# Antibody Fv designs against a RelE family toxin

The target was a type II toxin-antitoxin system RelE family toxin from Promicromonospora.

Target sequence: MSKRYSIAYRSSALRDLDKLRKSDQRAADKVKAAIDKLADEPRPWGSTKLSGHSEYRIAVNDHRVIYEISDAEVTVTVVKIGNRRDVYRGW

Starting Fv (H: heavy, L: light, each numbered sequentially; target residues unprefixed): VH: QVQLVESGAEVKKPGSSVKVSCKASGGTFNNDHFSWVRQAPGRGLEWMGRFNPAFGTANYAQNFPGRVTITADKSTSTVYMELRSLTSDDTAVYYCARNDGGSNLDVWGQGTMVTVSS VL: AIRMTQSPSTLSASVGDRVTITCRASQTISDGVAWYQQKPGKAPKLLIYDDDLLESGVPSRFSGSGSGTEFTLTISSLQPDDFATYYCQQVSSSGTFTFGQGTRLEIK

The two are predicted to dock like this:
């Protein structure tokens, strides 16, 4: 039976989600639901490991969720949420 | 670094089955997803299916109705693809490949030539 | 399943040329498109993923762009090593993969 991961957020990712909720609540709900599913499967078919980085991302329509996986701590940490056009800025 | 090494070339008769193996090394087997992709001589790439060792689950392409089974042996870090009811149209190179996070195929095996001839 | 159609099927070009290969999807793609290079007798090599992100170790003359149903691979200044066949690829949320039929890039 696969482990269930804890979901944690960096403070900036919580702010990203709050901004999205204020501008588009339906999109924010879908993003939150996709994040919550990572607890049961941190590497779903919809995820991509970012080349040259330790982080992964999932796609939710035009939005991307960048996250880290700690198998040792059984934790997924959400790092950034944004539109695909600019979420990788500074990456 | 993950490496994928496939089993050797095979010659098969129509109506028989073939089972190709893919041994993974240099990574964490349960964290990767594995796909099988074939390529007929002079033709394009054709995805056959994928396997997730963590859950023991597979998804298959619709153009191989009931003919493909993908399995794994975690103790040897080996993935298998079995193709049944072979015809000459199944003559191809069969690649295993790794899905790092599920969206792309960043590591590939060397390919296994399977020839189906009467 | 989503169909991916590449154009052109064959492209002749000279060293130094800027070349563009197009991939059109039968439905809107939100999970990202990948591009692969394949030389004869070799396995494919990942170049671009998530529409426009460069795989580590791939030369910067390769770039990707596109959204929705139309995606492109561009080589800004073609080198001798770039003559190969190129494939686009998408993955559905259900975990099924689709490759384009390929574009063969030949020396003129």

All structures and outcomes here were predicted by computation, not measured by experiment.

## Design 1: H:H33→V and L:D50→Y

H:H33 (CDR-H1) hydrogen-bonded to the R43 backbone and lay against W45, while L:D50 (CDR-L2) formed salt bridges with R57 and R64 and a hydrogen bond with Y88. The changes greatly weakened predicted affinity relative to the start. No reliable pose emerged, plausibly because valine cannot make histidine's hydrogen bond and tyrosine lacks aspartate's charge.

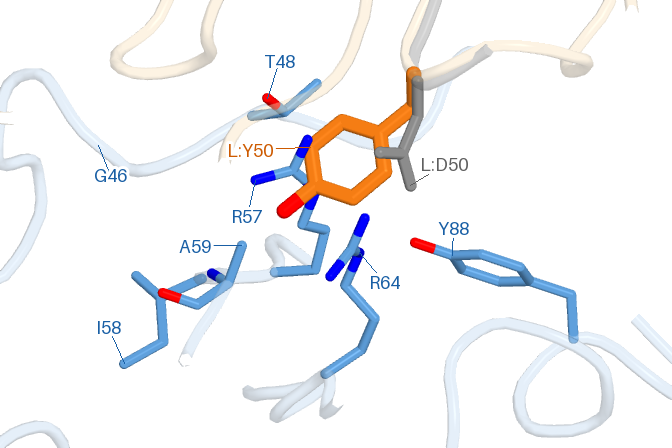
L:D50→Y overlaid on the starting pose near R57, R64 and Y88, with the old side chain gray, the new orange and target residues blue. Each close-up shows one of several predicted models, with close polar atoms joined by dashes; the text follows the consensus of the predictions, so the two can differ.

## Design 2: H:N52→K and H:N104→H

H:N52 (CDR-H2) only grazed E41, as H:N104 (CDR-H3) did T48. In prediction, this was a regression from the current lead, still the starting Fv. The lysine paired with E41 and hydrogen-bonded to the R43 backbone, and the histidine rested on T48. These added contacts did not explain the decline.

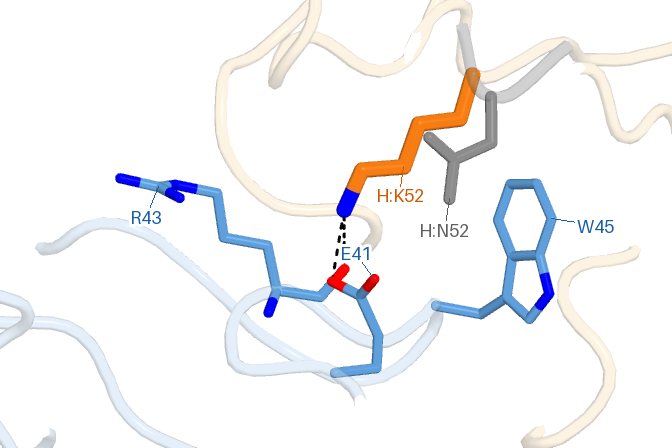
H:N52→K near E41, R43 and W45.

## Design 3: H:F55→Y and L:Y49→G

H:F55 (CDR-H2) leaned on E41; framework residue L:Y49 covered T48, L50 and S51 and hydrogen-bonded to the S51 backbone. When introduced, these changes severely impaired modelled binding. The pose became uncertain, perhaps because glycine removed the ring supporting that target loop.

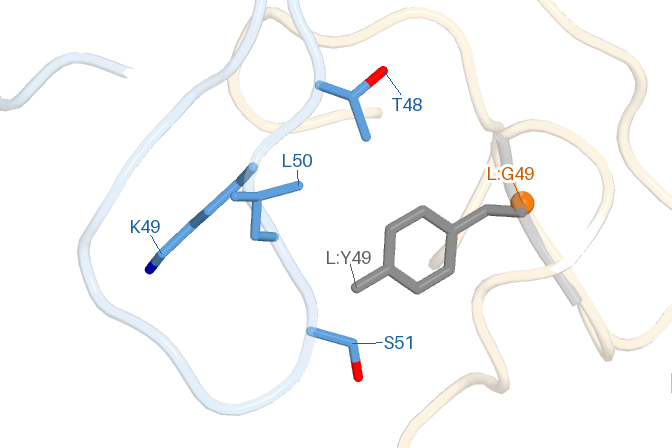
L:Y49→G near T48, K49, L50 and S51.

## Design 4: H:H33→G and H:S103→Q

H:H33 engaged R43 and W45, and H:S103 (CDR-H3) hydrogen-bonded to the S47 backbone and T48. The variant was expected to bind far less tightly than the current lead. It had no dependable pose; losing the histidine ring or lengthening the serine could each have been responsible.

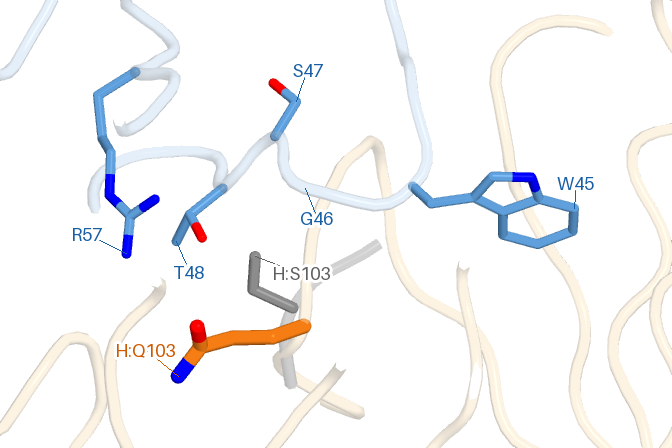
H:S103→Q near W45, S47, T48 and R57.

## Design 5: H:G101→Y and L:D50→E

The backbone of H:G101 (CDR-H3) hydrogen-bonded to S47, and L:D50 paired with R57 and R64. Predicted affinity fell sharply. The model found no convincing placement. Glutamate preserved the charge, so its extra length or the tyrosine's bulk may have disturbed the fit.

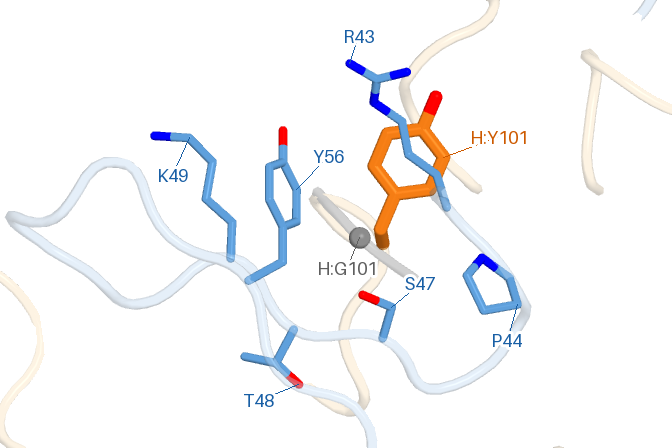
H:G101→Y near P44, S47, K49 and Y56.

## Design 6: H:D100→Q and L:S30→T

H:D100 (CDR-H3) lay against K49, while L:S30 (CDR-L1) touched N61 and bonded to R64 through its backbone. This was a computed improvement, and the design became the current lead. The threonine kept the serine's contacts; the glutamine stayed against K49 and added a backbone-to-backbone hydrogen bond with it. That bond may have helped, although neither change was tested alone.

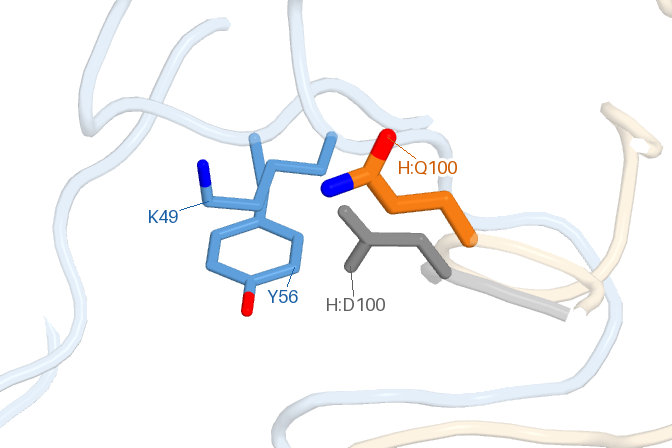
H:D100→Q near K49 and Y56.

## Design 7: H:G101→S and H:N104→H

H:G101 made backbone hydrogen bonds with S47, and H:N104 skimmed T48. Together, the changes strongly impaired predicted binding. No pose was trustworthy. Because the same histidine had allowed a pose in design 2, suspicion fell on the serine: this loop may need glycine's small size or flexibility.

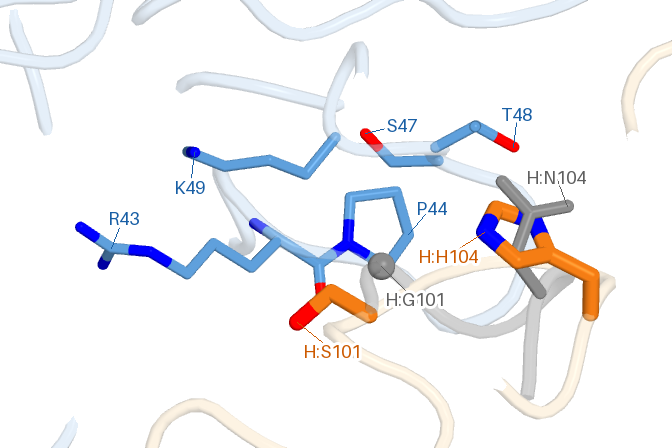
H:G101→S and H:N104→H near S47, T48 and K49.

## Design 8: H:H33→W and L:E55→V

H:H33 contacted the R43 backbone and W45, and L:E55 (CDR-L2) hydrogen-bonded to S51. The variant was predicted to bind much less tightly than the current lead. The tryptophan kept the R43 bond but lost the packing on W45, and the valine, unable to accept a side-chain hydrogen bond, scarcely reached S51. Either loss could have mattered.

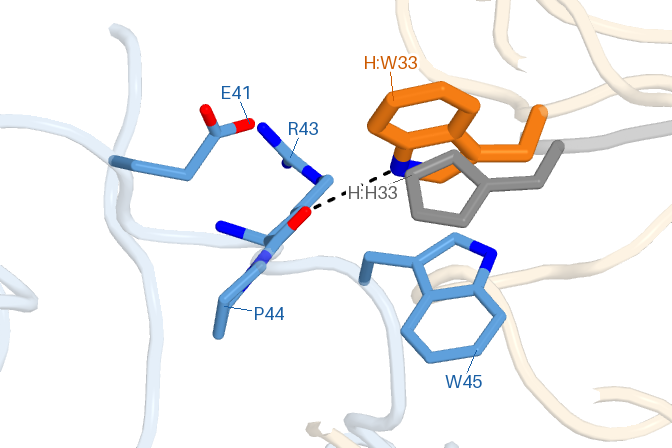
H:H33→W near E41, R43 and W45.

## Design 9: H:N52→W and H:G101→I

In the current lead, H:N52 hydrogen-bonded to E41 and the H:G101 backbone to S47. The changes greatly weakened computed affinity. The pose was unresolved, as with every replacement of H:G101, again suggesting little room there, although the tryptophan may also have contributed.

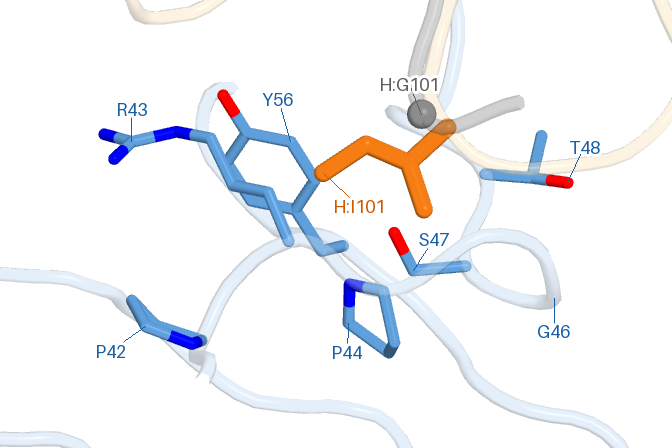
H:G101→I overlaid on the current lead's pose near P44, G46, S47 and T48.

## Design 10: H:N31→Q and H:S103→Y

H:N31 (CDR-H1) lay against R43 and hydrogen-bonded to it, while H:S103 bonded to T48. The prediction was a step back from the current lead. The glutamine stayed against R43 but moved its hydrogen bond to D71. The tyrosine lost the T48 bond and only brushed its neighbors, suggesting that a short hydroxyl side chain fitted better.

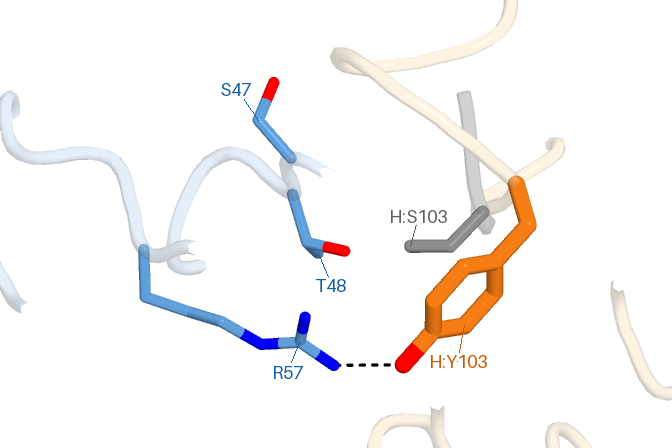
H:S103→Y near S47, T48 and R57.

## Design 11: H:N52→Y

H:N52 hydrogen-bonded to E41. Introduced alone, tyrosine impaired modelled binding. It kept that bond and added packing on E41, so the contacts offered no explanation, though every larger residue tried here had accompanied a decline.

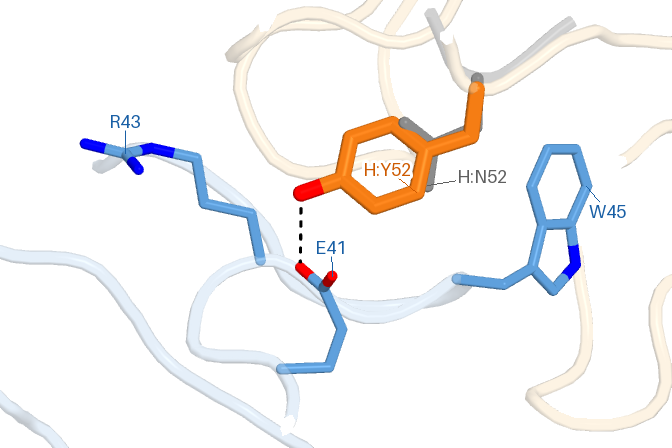
H:N52→Y near E41, R43 and W45.

## Design 12: L:V91→F

L:V91 (CDR-L3) had no persistent contact with the target. The variant was expected to bind more tightly than the current lead, and replaced it. The phenylalanine settled against W45 and G46, probably filling nonpolar space that valine could not reach.

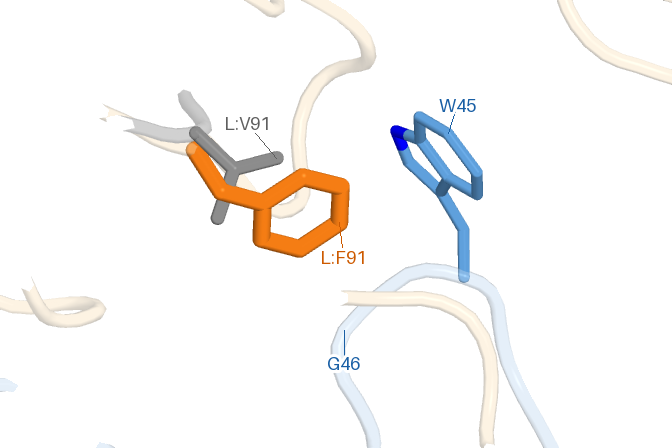
L:V91→F near W45 and G46.

## Design 13: L:T30→G and L:D50→Y

L:T30 contacted N61 and R64, while L:D50 engaged R57, R64 and Y88. Predicted affinity dropped steeply. As in design 1, tyrosine at L:50 came with no credible pose, consistent with a need for an acid beside the arginines, although it was again not the only change.

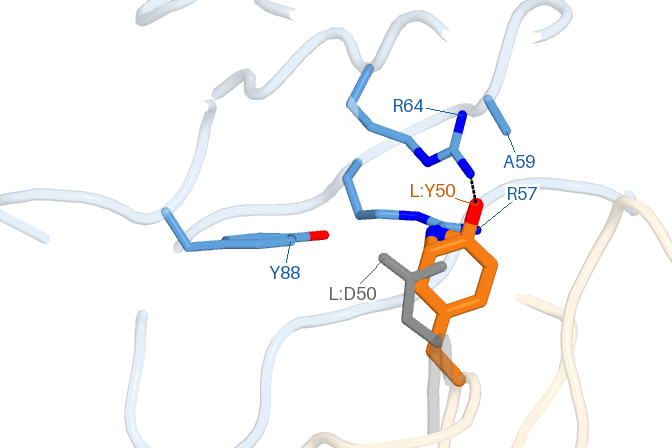
L:D50→Y near R57, A59, R64 and Y88.

## Design 14: L:L53→Q and L:F91→H

L:L53 (CDR-L2) rested on Y88, and L:F91 on W45 and G46. This was a computed regression from the current lead. The glutamine still met Y88, but the histidine only grazed G46, T48 and R57. Despite new heavy-chain contacts, H:W47 and L:F97 lost their packing on W45, and H:G102 its backbone bond with S47. The smaller, polar ring probably supported W45 less well.

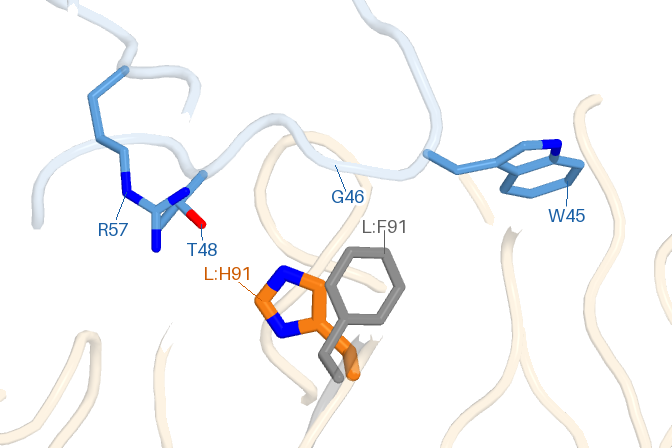
L:F91→H near W45, G46, T48 and R57.

## Design 15: L:S56→N and L:F91→W

L:S56 (CDR-L2) hydrogen-bonded to S51 through backbone and side chain, and L:F91 lay against W45 and G46. When introduced, the pair impaired predicted binding. The asparagine kept only the backbone bond and leaned on S51 and G52. The tryptophan met G46 but not W45, perhaps being too large to sit as phenylalanine had.

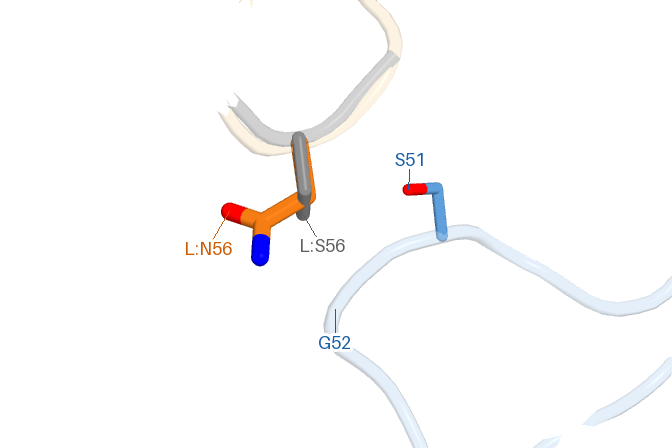
L:S56→N near S51 and G52.

## Design 16: H:F55→S and L:S56→V

H:F55 leaned on E41, and L:S56 hydrogen-bonded to S51. The variant was predicted to bind more tightly and became the current lead. The serine made no lasting contact; the valine kept the backbone bond and packed against S51. The H:N52 bond to E41 and H:W47 packing on W45 disappeared, while H:Q100 gained contacts with T48 and K49, and H:G102 with G46. Closer seating of CDR-H3 may explain the gain, which could not be assigned to either change.

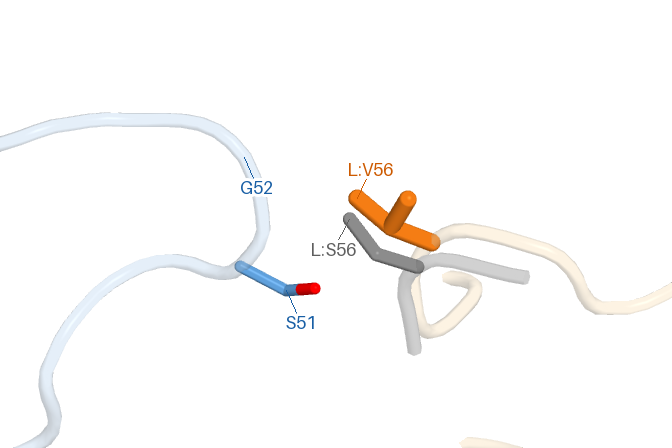
L:S56→V near S51 and G52.

## Design 17: H:R50→M and L:L53→Y

H:R50 (CDR-H2) lay against W45, and L:L53 against Y88. The changes greatly weakened modelled affinity. Both new residues kept those partners and H:Q100 gained a bond to S51, but L:Y49 lost packing on L50, L:D51 packing on R84, and L:V56 its bond to S51. The tyrosine may have displaced CDR-L2, or methionine may have lacked arginine's cation–π attraction to tryptophan.

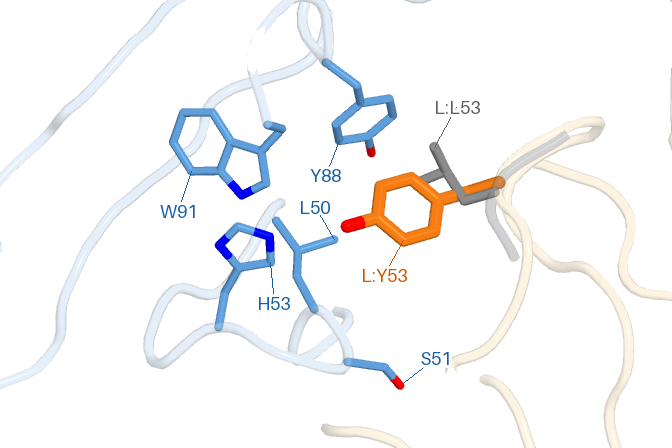
L:L53→Y near target residues L50, S51, H53, Y88 and W91.

## Design 18: L:Y49→F

L:Y49 covered T48, L50 and S51 and hydrogen-bonded to the S51 backbone. The prediction was a regression from the current lead. Phenylalanine still touched T48 and S51 but lost L50 and the hydrogen bond. H:Q100 also lost its T48 packing and backbone-to-backbone bond with K49, and L:D51 its packing on R84. The hydroxyl therefore appeared to help position the whole loop.

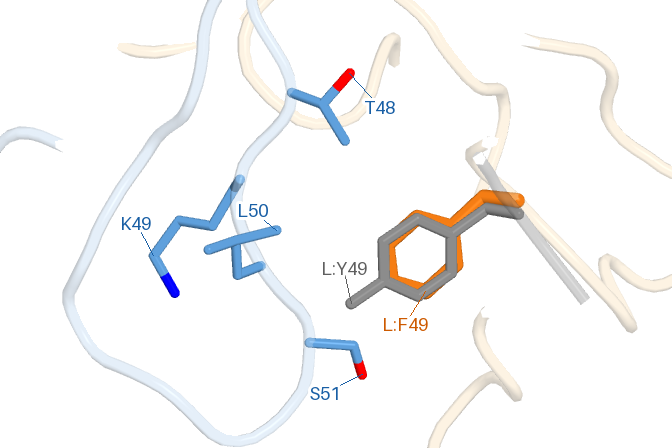
L:Y49→F near T48, K49, L50 and S51.

## Final design

Design 16 was the best overall, carrying H:F55→S, H:D100→Q, L:S30→T, L:S56→V and L:V91→F. It had a confidently modelled interface and was predicted to bind far better than the start.

Final sequence: VH: QVQLVESGAEVKKPGSSVKVSCKASGGTFNNDHFSWVRQAPGRGLEWMGRFNPASGTANYAQNFPGRVTITADKSTSTVYMELRSLTSDDTAVYYCARNQGGSNLDVWGQGTMVTVSS VL: AIRMTQSPSTLSASVGDRVTITCRASQTITDGVAWYQQKPGKAPKLLIYDDDLLEVGVPSRFSGSGSGTEFTLTISSLQPDDFATYYCQQFSSSGTFTFGQGTRLEIK

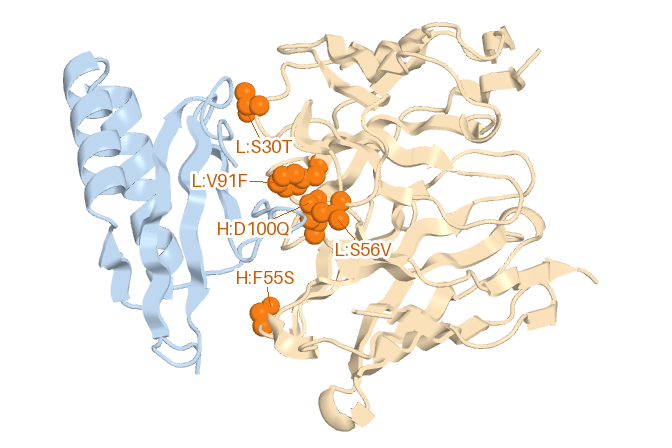
The final complex, with the target pale blue, the binder pale orange and side chains differing from the start as orange spheres.

## What the predictions favored for this target

The predictions favored a binder that wrapped the R43–S51 loop. W45 was enclosed by H:H33, H:R50, L:F97 and phenylalanine at L:91. CDR-H3 hydrogen-bonded along G46–K49, with glutamine at H:100, glycines at H:101 and H:102, and serine at H:103. L:Y49 needed its hydroxyl as well as its ring, and L:E55 and L:V56 held S51. The basic patch suited aspartates: L:D50 against R57 and R64, and L:D51 and L:D52 against R84, with L:L53 on neighboring Y88.

The predictions disfavored replacing H:H33, H:G101 or L:D50, enlarging H:N52 or H:S103, and placing histidine or tryptophan at L:91, although most of that evidence came from paired changes. Contact with E41 appeared dispensable, and extra contacts there brought no predicted gain.